The target is an acyl carrier protein from Streptomyces: MGGRTYMEREEVLGRLQQLCATVLSVPEAAVVPQARLAADLGADSLDFVELEVAVQDTFGVAVDGDERWRKASTVAEVADLLAESEASVGAADVVG

The starting binder is a nanobody: EVQLVESGGGLVQAGGSLRLSCVASGITVSESNLAWYRQPPGNERDWVATILGDYTNYADSVKGRFTVSRDNAKNTLYLQMNSLEPEDTATYYCWDVANKIWGQGTLVTVSS

Co-folded model of the target and the binder:
């Protein structure tokens, strides 16, 4: 059940797919959950930096320097990390 | 060196069908994130379809009419186009998403 106070994992995934499409200059439909950011979408080191900024702006989660973020290989894995990060930041920042 | 070569384009009447082929070298089609794009005359390239593993997706304008598939033995990606409309007239390109490599394109002309 989605007992967390932020976004559901599915919503996080959808927003992440849009960000990846924009940053990587690929159609959103090519940003499938199992696509690997580097191997399947062609993300390079500059793209990862740009994605980190876009993610922080969109989700309010600081991913700067997080080794798990850099080692997450697929869109789905990044979405899972973002959903976990929002939960660990705390619900007090979310005001209805 | 990655190379993609499209073929199968031609002139077809509205309502007709064509199958496009994209023969790849330098990559393994079954393991690659591949897409079809098309460029109508005088317009930008538009995304048509994507395939990665078992996942496929299509632009709304072609859903139900176009199907992507692969022949792994021939290292070839296909685009089956049915119920063609004049608006489908374009040069069709195969694209390797990760490597950012385009084929040369194949022209499809749909006459009414």
């Amino acid at each position: 059940m989605g007992g967390r106070t932020y976004m559901e994992r599915e919503e996080v995934l959808g927003r992440l797919q849009q960000l990846c499409a924009t940053v990587l200059s690929v159609p959103e439909a090519a940003v499938v959950p199992q696509a690997r950011l580097a191997a399947d979408l062609g993300a390079d080191s500059l793209d990862f930096v740009e994605l980190e900024v876009a993610v922080q702006d969109t989700f309010g989660v600081a991913v700067d320097g997080d080794e798990r973020w850099r080692k997450a290989s697929t869109v789905a894995e990044v979405a899972d990390l973002l959903a976990e990060s929002e939960a660990s930041v705390g619900a007090a920042d979310v005001v209805g | 060196e990655v190379q993609l070569v499209e073929s199968g384009g031609g002139l077809v009447q509205a309502g007709g069908s064509l199958r496009l082929s994209c023969v790849a070298s330098g990559i393994t089609v079954s393991e690659s994130n591949l897409a079809w794009y098309r460029q109508p005359p005088g317009n930008e390239r538009d995304w048509v379809a994507t395939i990665l593993g078992d996942y496929t997706n299509y632009a709304d304008s072609v859903k139900g009419r176009f199907t992507v598939s692969r022949d792994n033995a021939k290292n070839t990606l296909y685009l089956q186009m049915n119920s063609l409309e004049p608006e489908d007239t374009a040069t069709y390109y195969c694209w390797d998403v990760a490597n950012k490599i385009w084929g040369q394109g194949t022209l499809v002309t749909v006459s009414s």

The site is a largely nonpolar patch on the target, including helical Ala29, Ala30, Asp40 and Leu41 and loop residues Val26, Pro27, Val32, Gln34 and Ala35. The binder meets it with CDR2, CDR3 and framework residues Tyr37 and Trp47, while Asn33 in CDR1 hydrogen-bonds to the target's backbone at Ala30 and Asp40. Numbering runs sequentially along each chain, with no antibody scheme.

All structures and changes in binding here are computed, not measured. Each round makes substitutions in the parent sequence, the best binder so far, and is compared with it.

## Round 1

In CDR2, Leu52 rests against the target's Val32, Ala35 and Asp40, and Asn57 grazes its Ala29. Is the binder predicted to be worse after Leu52 to Pro and Asn57 to His?

Result: Yes, it is predicted to bind worse, and the parent sequence stays. The variant cannot be placed reliably. Proline may shorten the nonpolar reach or distort the loop, but histidine could also be responsible.

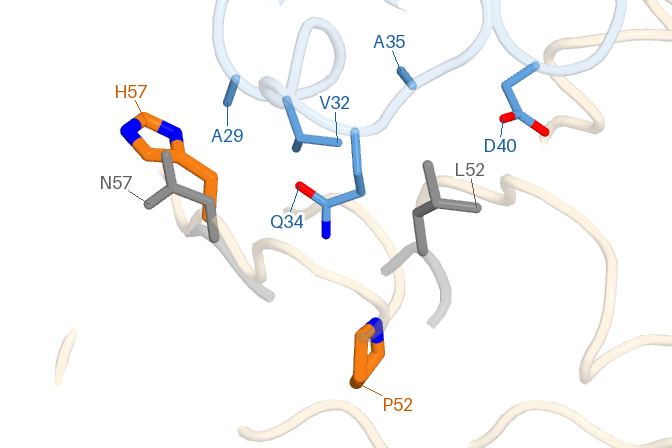
Leu52 to Pro and Asn57 to His, overlaid on the parent's pose near target Ala29, Val32 and Asp40, with old side chains gray, new ones orange and target residues blue. Throughout, dashed lines are the polar contacts of just the one model drawn; the discussion ignores those that don't recur across predictions.

## Round 2

In CDR3, Val97 contacts the target's Val26 and Leu41, and Ala98 its Asp40. Do Val97 to Ile and Ala98 to Pro strengthen the modelled hold on the target?

Result: Yes, predicted binding strengthens, and both substitutions enter the parent sequence. Ile97 meets target Val26 and Pro98 meets Asp40, though the binder's Trp95 loses Val26. The contacts do not explain the gain; proline may stiffen the loop helpfully.

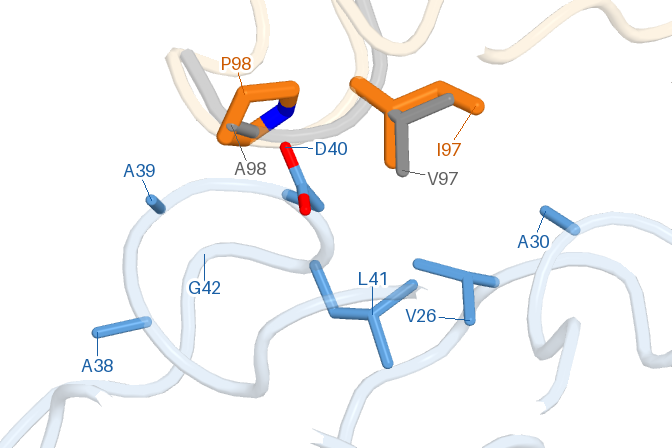
Val97 to Ile and Ala98 to Pro near target Val26, Asp40 and Leu41.

## Round 3

Pro98 lies against the target's Asp40, and Lys100, also in CDR3, skims its Leu24 and Leu41. Do Pro98 to Phe and Lys100 to His weaken the predicted interaction?

Result: Yes, it weakens greatly, with no dependable pose, and the pair is dropped. Phenylalanine may be too bulky here, although the lost lysine charge could also matter.

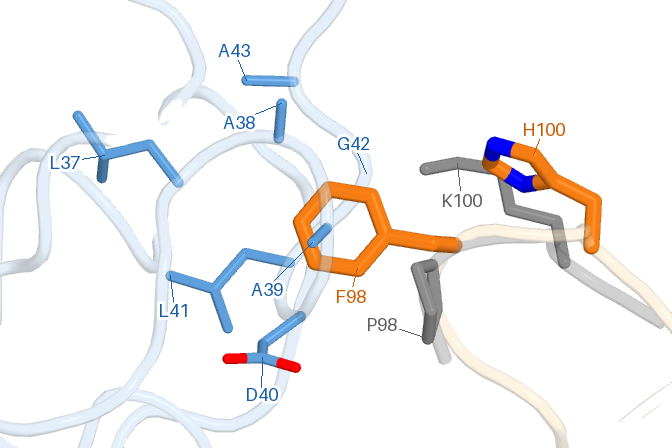
Pro98 to Phe and Lys100 to His, overlaid on the parent's pose near target Asp40 and Leu41.

## Round 4

Asn57 lightly brushes the target's Ala29, and Pro98 contacts its Asp40. Is predicted complex formation favoured or disfavoured by Asn57 to Tyr and Pro98 to Arg?

Result: Strongly disfavoured, and neither is kept. Arginine could in principle pair with the target's aspartate, but no clear binding arrangement emerges. Either larger side chain may crowd the interface.

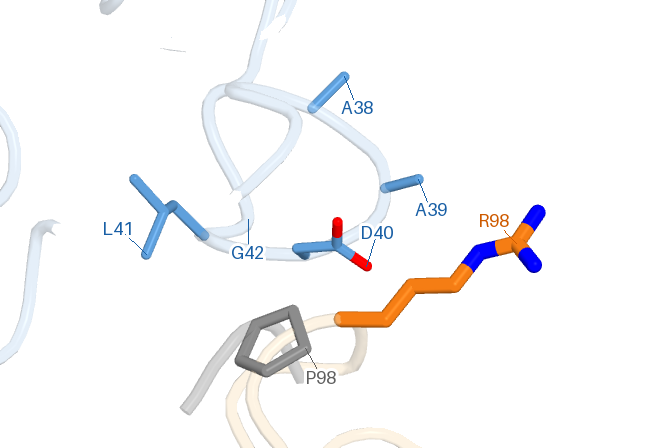
Pro98 to Arg near target Ala39, Asp40 and Leu41.

## Round 5

Gly53 in CDR2 has no lasting contact with the target. Does Gly53 to Phe make a worse binder in the model?

Result: No, it is predicted to bind better, and Phe53 is carried forward. The ring only grazes target Arg36 and Asp40, while the binder's Asn33 regains a hydrogen bond to the backbone of target Ala30. The benefit may be partly indirect, since replacing glycine restricts a loop's flexibility.

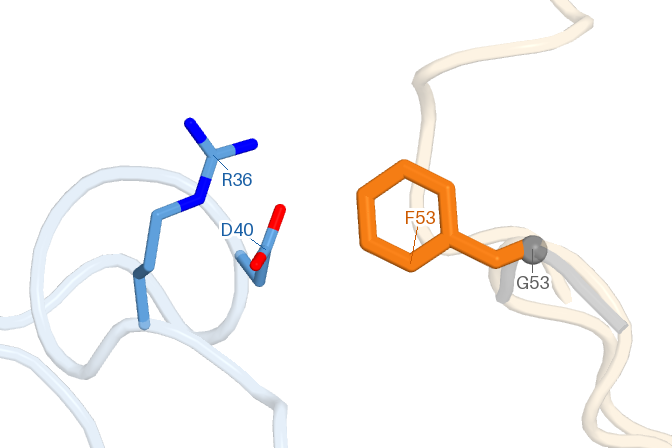
Gly53 to Phe near target Arg36 and Asp40.

## Round 6

Leu52 now sits against the target's Ala35 and Asp40. Does Leu52 to Arg strengthen predicted binding?

Result: No, it becomes far weaker, the pose is uncertain, and leucine stays. Despite the nearby aspartate, a long, charged side chain probably fits poorly on this mostly nonpolar surface.

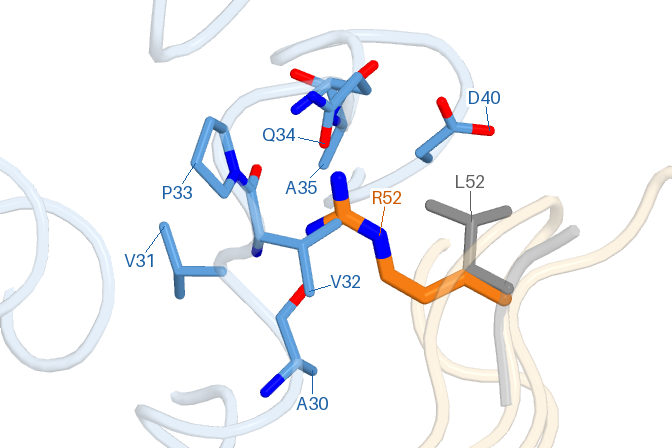
Leu52 to Arg, overlaid on the parent's pose near target Val32, Ala35 and Asp40.

## Round 7

Thr50 in CDR2 touches the target's Ala30. Does Thr50 to Gly weaken the computed interaction?

Result: Yes, severely, and threonine is retained. No convincing complex is modelled. Removing the side chain probably leaves a gap against the target and may loosen the strand leading into the loop.

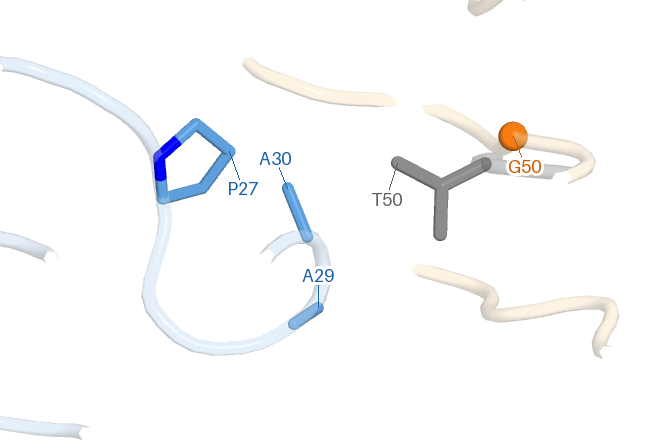
Thr50 to Gly near target Pro27, Ala29 and Ala30.

## Round 8

Leu52 contacts the target's Ala35 and Asp40. Asn57 now rests on its Ala29 and hydrogen-bonds to that residue's backbone. Do Leu52 to Ile and Asn57 to Gly favour or disfavour the modelled complex?

Result: They favour it, and both join the parent sequence. Ile52 lies against target Ala30 and Val32, while Gly57 scarcely reaches Ala29. The binder's Asn33 trades its hydrogen bond to the Ala30 backbone for one to Asp40, its Tyr37 gains target Pro27, and its Thr50 gains Ala29. The surfaces seem to settle closer together, though neither substitution can be credited alone.

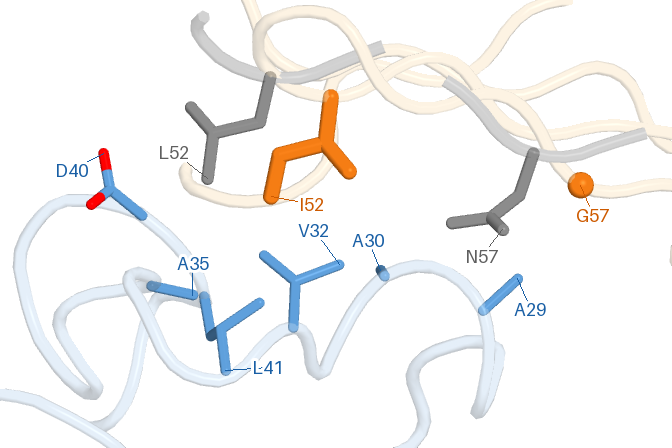
Leu52 to Ile and Asn57 to Gly near target Ala29, Ala30 and Val32.

## Round 9

Thr50 covers the target's Ala29 and Ala30, and Ile52 its Ala30 and Val32. Is the binder expected to be worse after Thr50 to Arg and Ile52 to Phe?

Result: Yes, it is predicted to bind far worse, without a reliable pose, and both are discarded. The target's small alanines allow a close approach, which either bulky replacement could obstruct.

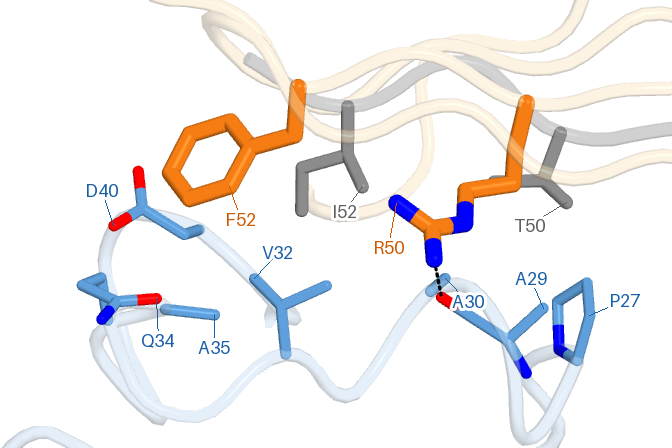
Thr50 to Arg and Ile52 to Phe near target Ala29, Ala30 and Val32.

## Round 10

Phe53 now spans the target's Val32, Gln34, Ala35 and Asp40. Tyr55, also in CDR2, lies against Val32 and Gln34 and hydrogen-bonds to the latter. Do Phe53 to Ile and Tyr55 to Trp strengthen the predicted hold?

Result: No, it weakens sharply, and the parent sequence stands. The variant's placement is unresolved. Isoleucine may cover less surface than the flat ring, or tryptophan may disrupt the bond to Gln34.

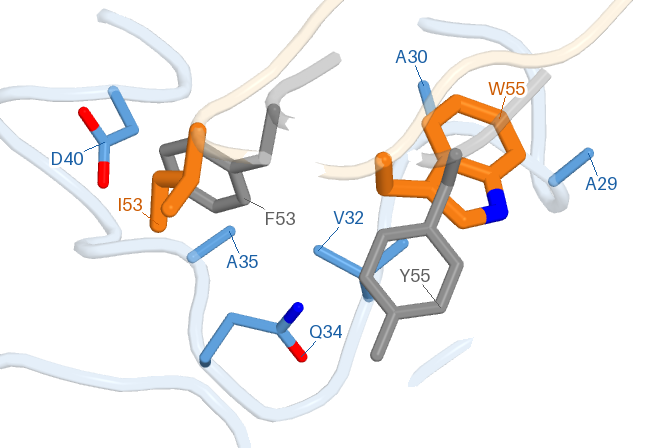
Phe53 to Ile and Tyr55 to Trp near target Val32, Gln34 and Ala35.

## Round 11

Tyr55 contacts the target's Val32 and hydrogen-bonds to its Gln34, while Lys100 just reaches its Leu24 and Gly42. Do Tyr55 to Leu and Lys100 to Asn weaken the modelled interaction?

Result: Yes, greatly; no trustworthy pose appears, and neither is adopted. Leucine's side chain cannot hydrogen-bond, and asparagine removes a positive charge facing an acidic protein. Either loss could count.

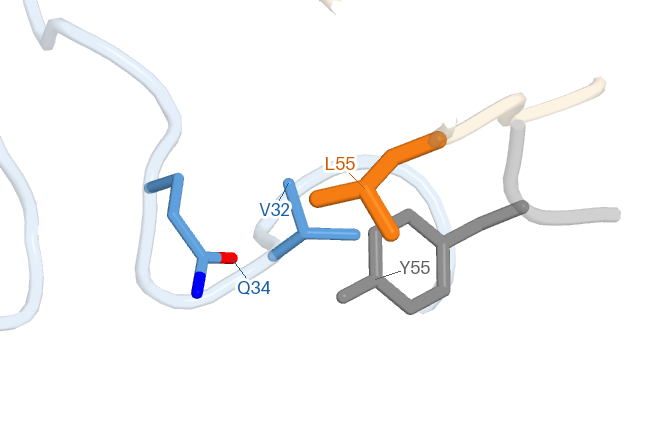
Tyr55 to Leu near target Val32 and Gln34.

## Round 12

Ile97 now contacts both Val26 and Leu41 of the target, and Pro98 its Asp40. Is predicted complex formation favoured or disfavoured by Ile97 to Pro and Pro98 to Leu?

Result: Heavily disfavoured, with no settled pose, so the pair is rejected. Moving the proline back one place may reshape CDR3, and leucine may be too large at 98.

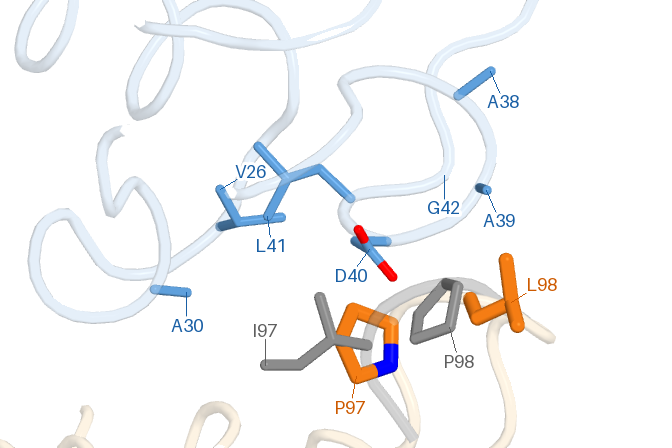
Ile97 to Pro and Pro98 to Leu, overlaid on the parent's pose near target Val26, Asp40 and Leu41.

## Round 13

Ile52 rests on the target's Ala30 and Val32, and Ile97 on its Val26 and Leu41. Do Ile52 to Pro and Ile97 to Gln give a worse predicted binder?

Result: Yes, far worse, and both isoleucines stay. Pro52 keeps only target Val32. Gln97 keeps its predecessor's partners and hydrogen-bonds to the Leu41 backbone, as the binder's Lys100 now does to that of target Gly42. However, the binder's Asn33 loses a hydrogen bond to Asp40, and its Tyr37 leaves Pro27. The new bonds apparently cannot make up for a poorer fit.

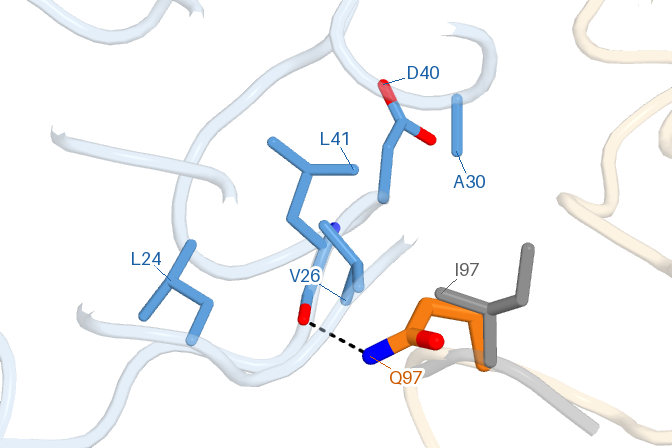
Ile97 to Gln near target Val26 and Leu41.

## Round 14

Ile52 touches the target's Ala30 and Val32, while Tyr55 meets its Val32 and hydrogen-bonds to Gln34. Do Ile52 to Met and Tyr55 to Asp strengthen computed binding?

Result: No, it stays roughly where it was, and the parent sequence is unchanged. Met52 keeps the same partners, and Asp55 preserves the Val32 contact and the Gln34 bond. The binder's Asn33 loses its bond to the Asp40 backbone, and its Ile97 loses Val26. A flexible nonpolar chain at 52 and a hydrogen-bonding group at 55 seem adequate, though opposing effects could cancel.

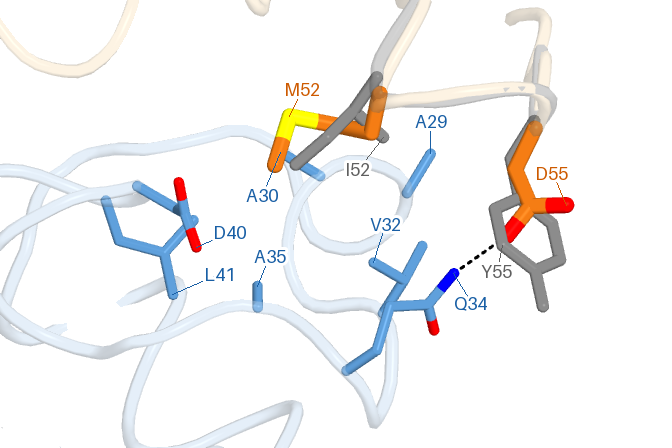
Ile52 to Met and Tyr55 to Asp near target Ala30, Val32 and Gln34.

## Round 15

Ile97 lies against the target's Val26 and Leu41, and Pro98 against its Asp40. Do Ile97 to Leu and Pro98 to Ile weaken the predicted interaction?

Result: Yes, drastically, and both are set aside. The variant finds no clear position. Every residue larger than proline at 98 has fared badly, suggesting limited room, though always alongside another substitution.

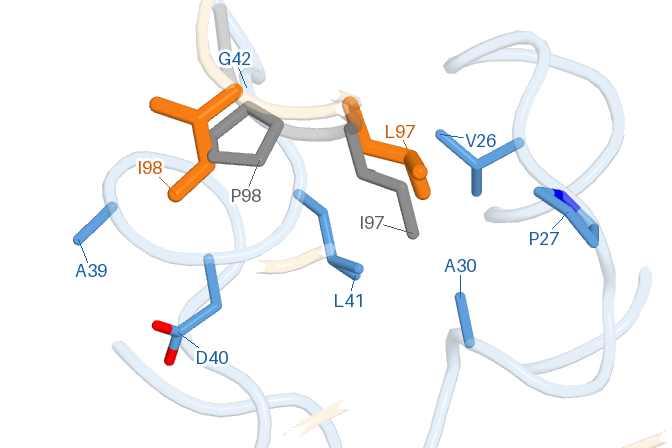
Ile97 to Leu and Pro98 to Ile, overlaid on the parent's pose near target Val26, Asp40 and Leu41.

## Round 16

Again Ile97 meets the target's Val26 and Leu41, and Pro98 its Asp40. Do Ile97 to Tyr and Pro98 to Ala favour or disfavour complex formation in the model?

Result: They disfavour it, and the parent sequence remains. Tyr97 reaches target Val26, Pro27 and Ala30 but misses Leu41, and Ala98 only skims target Ala39 through Gly42. The binder's Lys100 gains a backbone hydrogen bond and contact with target Gly42, plus a salt bridge to Asp44. Meanwhile its Asn33 loses the Asp40 backbone, Tyr37 loses Pro27 and Thr50 loses Ala29. The ring may shift the binder, trading central contacts for peripheral ones.

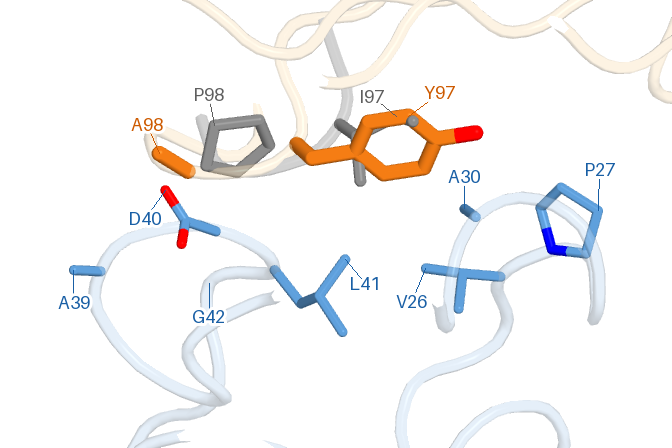
Ile97 to Tyr and Pro98 to Ala near target Val26, Pro27 and Asp40.

## The best design

The best design comes from round 8: EVQLVESGGGLVQAGGSLRLSCVASGITVSESNLAWYRQPPGNERDWVATIIFDYTGYADSVKGRFTVSRDNAKNTLYLQMNSLEPEDTATYYCWDIPNKIWGQGTLVTVSS

It carries Leu52 to Ile, Gly53 to Phe, Asn57 to Gly, Val97 to Ile and Ala98 to Pro. It is predicted to bind far better than the starting nanobody, with moderate confidence in the modelled interface.

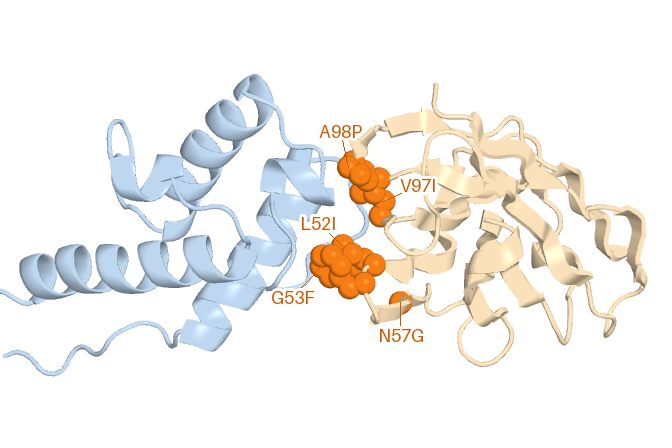
The final complex, with the target pale blue, the binder pale orange and side chains that differ from the start as orange spheres.

## What this target wants

The predictions favour a close, mostly nonpolar fit. In CDR2, that means threonine at 50 over the target's Ala29 and Ala30, an aliphatic residue such as isoleucine at 52 against Ala30 and Val32, and phenylalanine at 53. Position 55 appears to need a group that can hydrogen-bond to target Gln34, and glycine is accommodated at 57. In CDR3, they favour isoleucine at 97 against target Val26 and Leu41, followed by a compact proline beside Asp40. The binder's Asn33 hydrogen-bonds to Asp40, its Tyr37 and Trp47 cover Pro27, and its Trp95 meets Val26, though none of these was varied.

The clearest things to avoid are glycine at 50 and arginine at 52, each tested alone. Paired substitutions also argue against bulk at 50 or 98, proline at 52 or 97, and replacing Lys100. Added hydrogen bonds or salt bridges at the edge do not rescue predicted binding when central contacts are lost.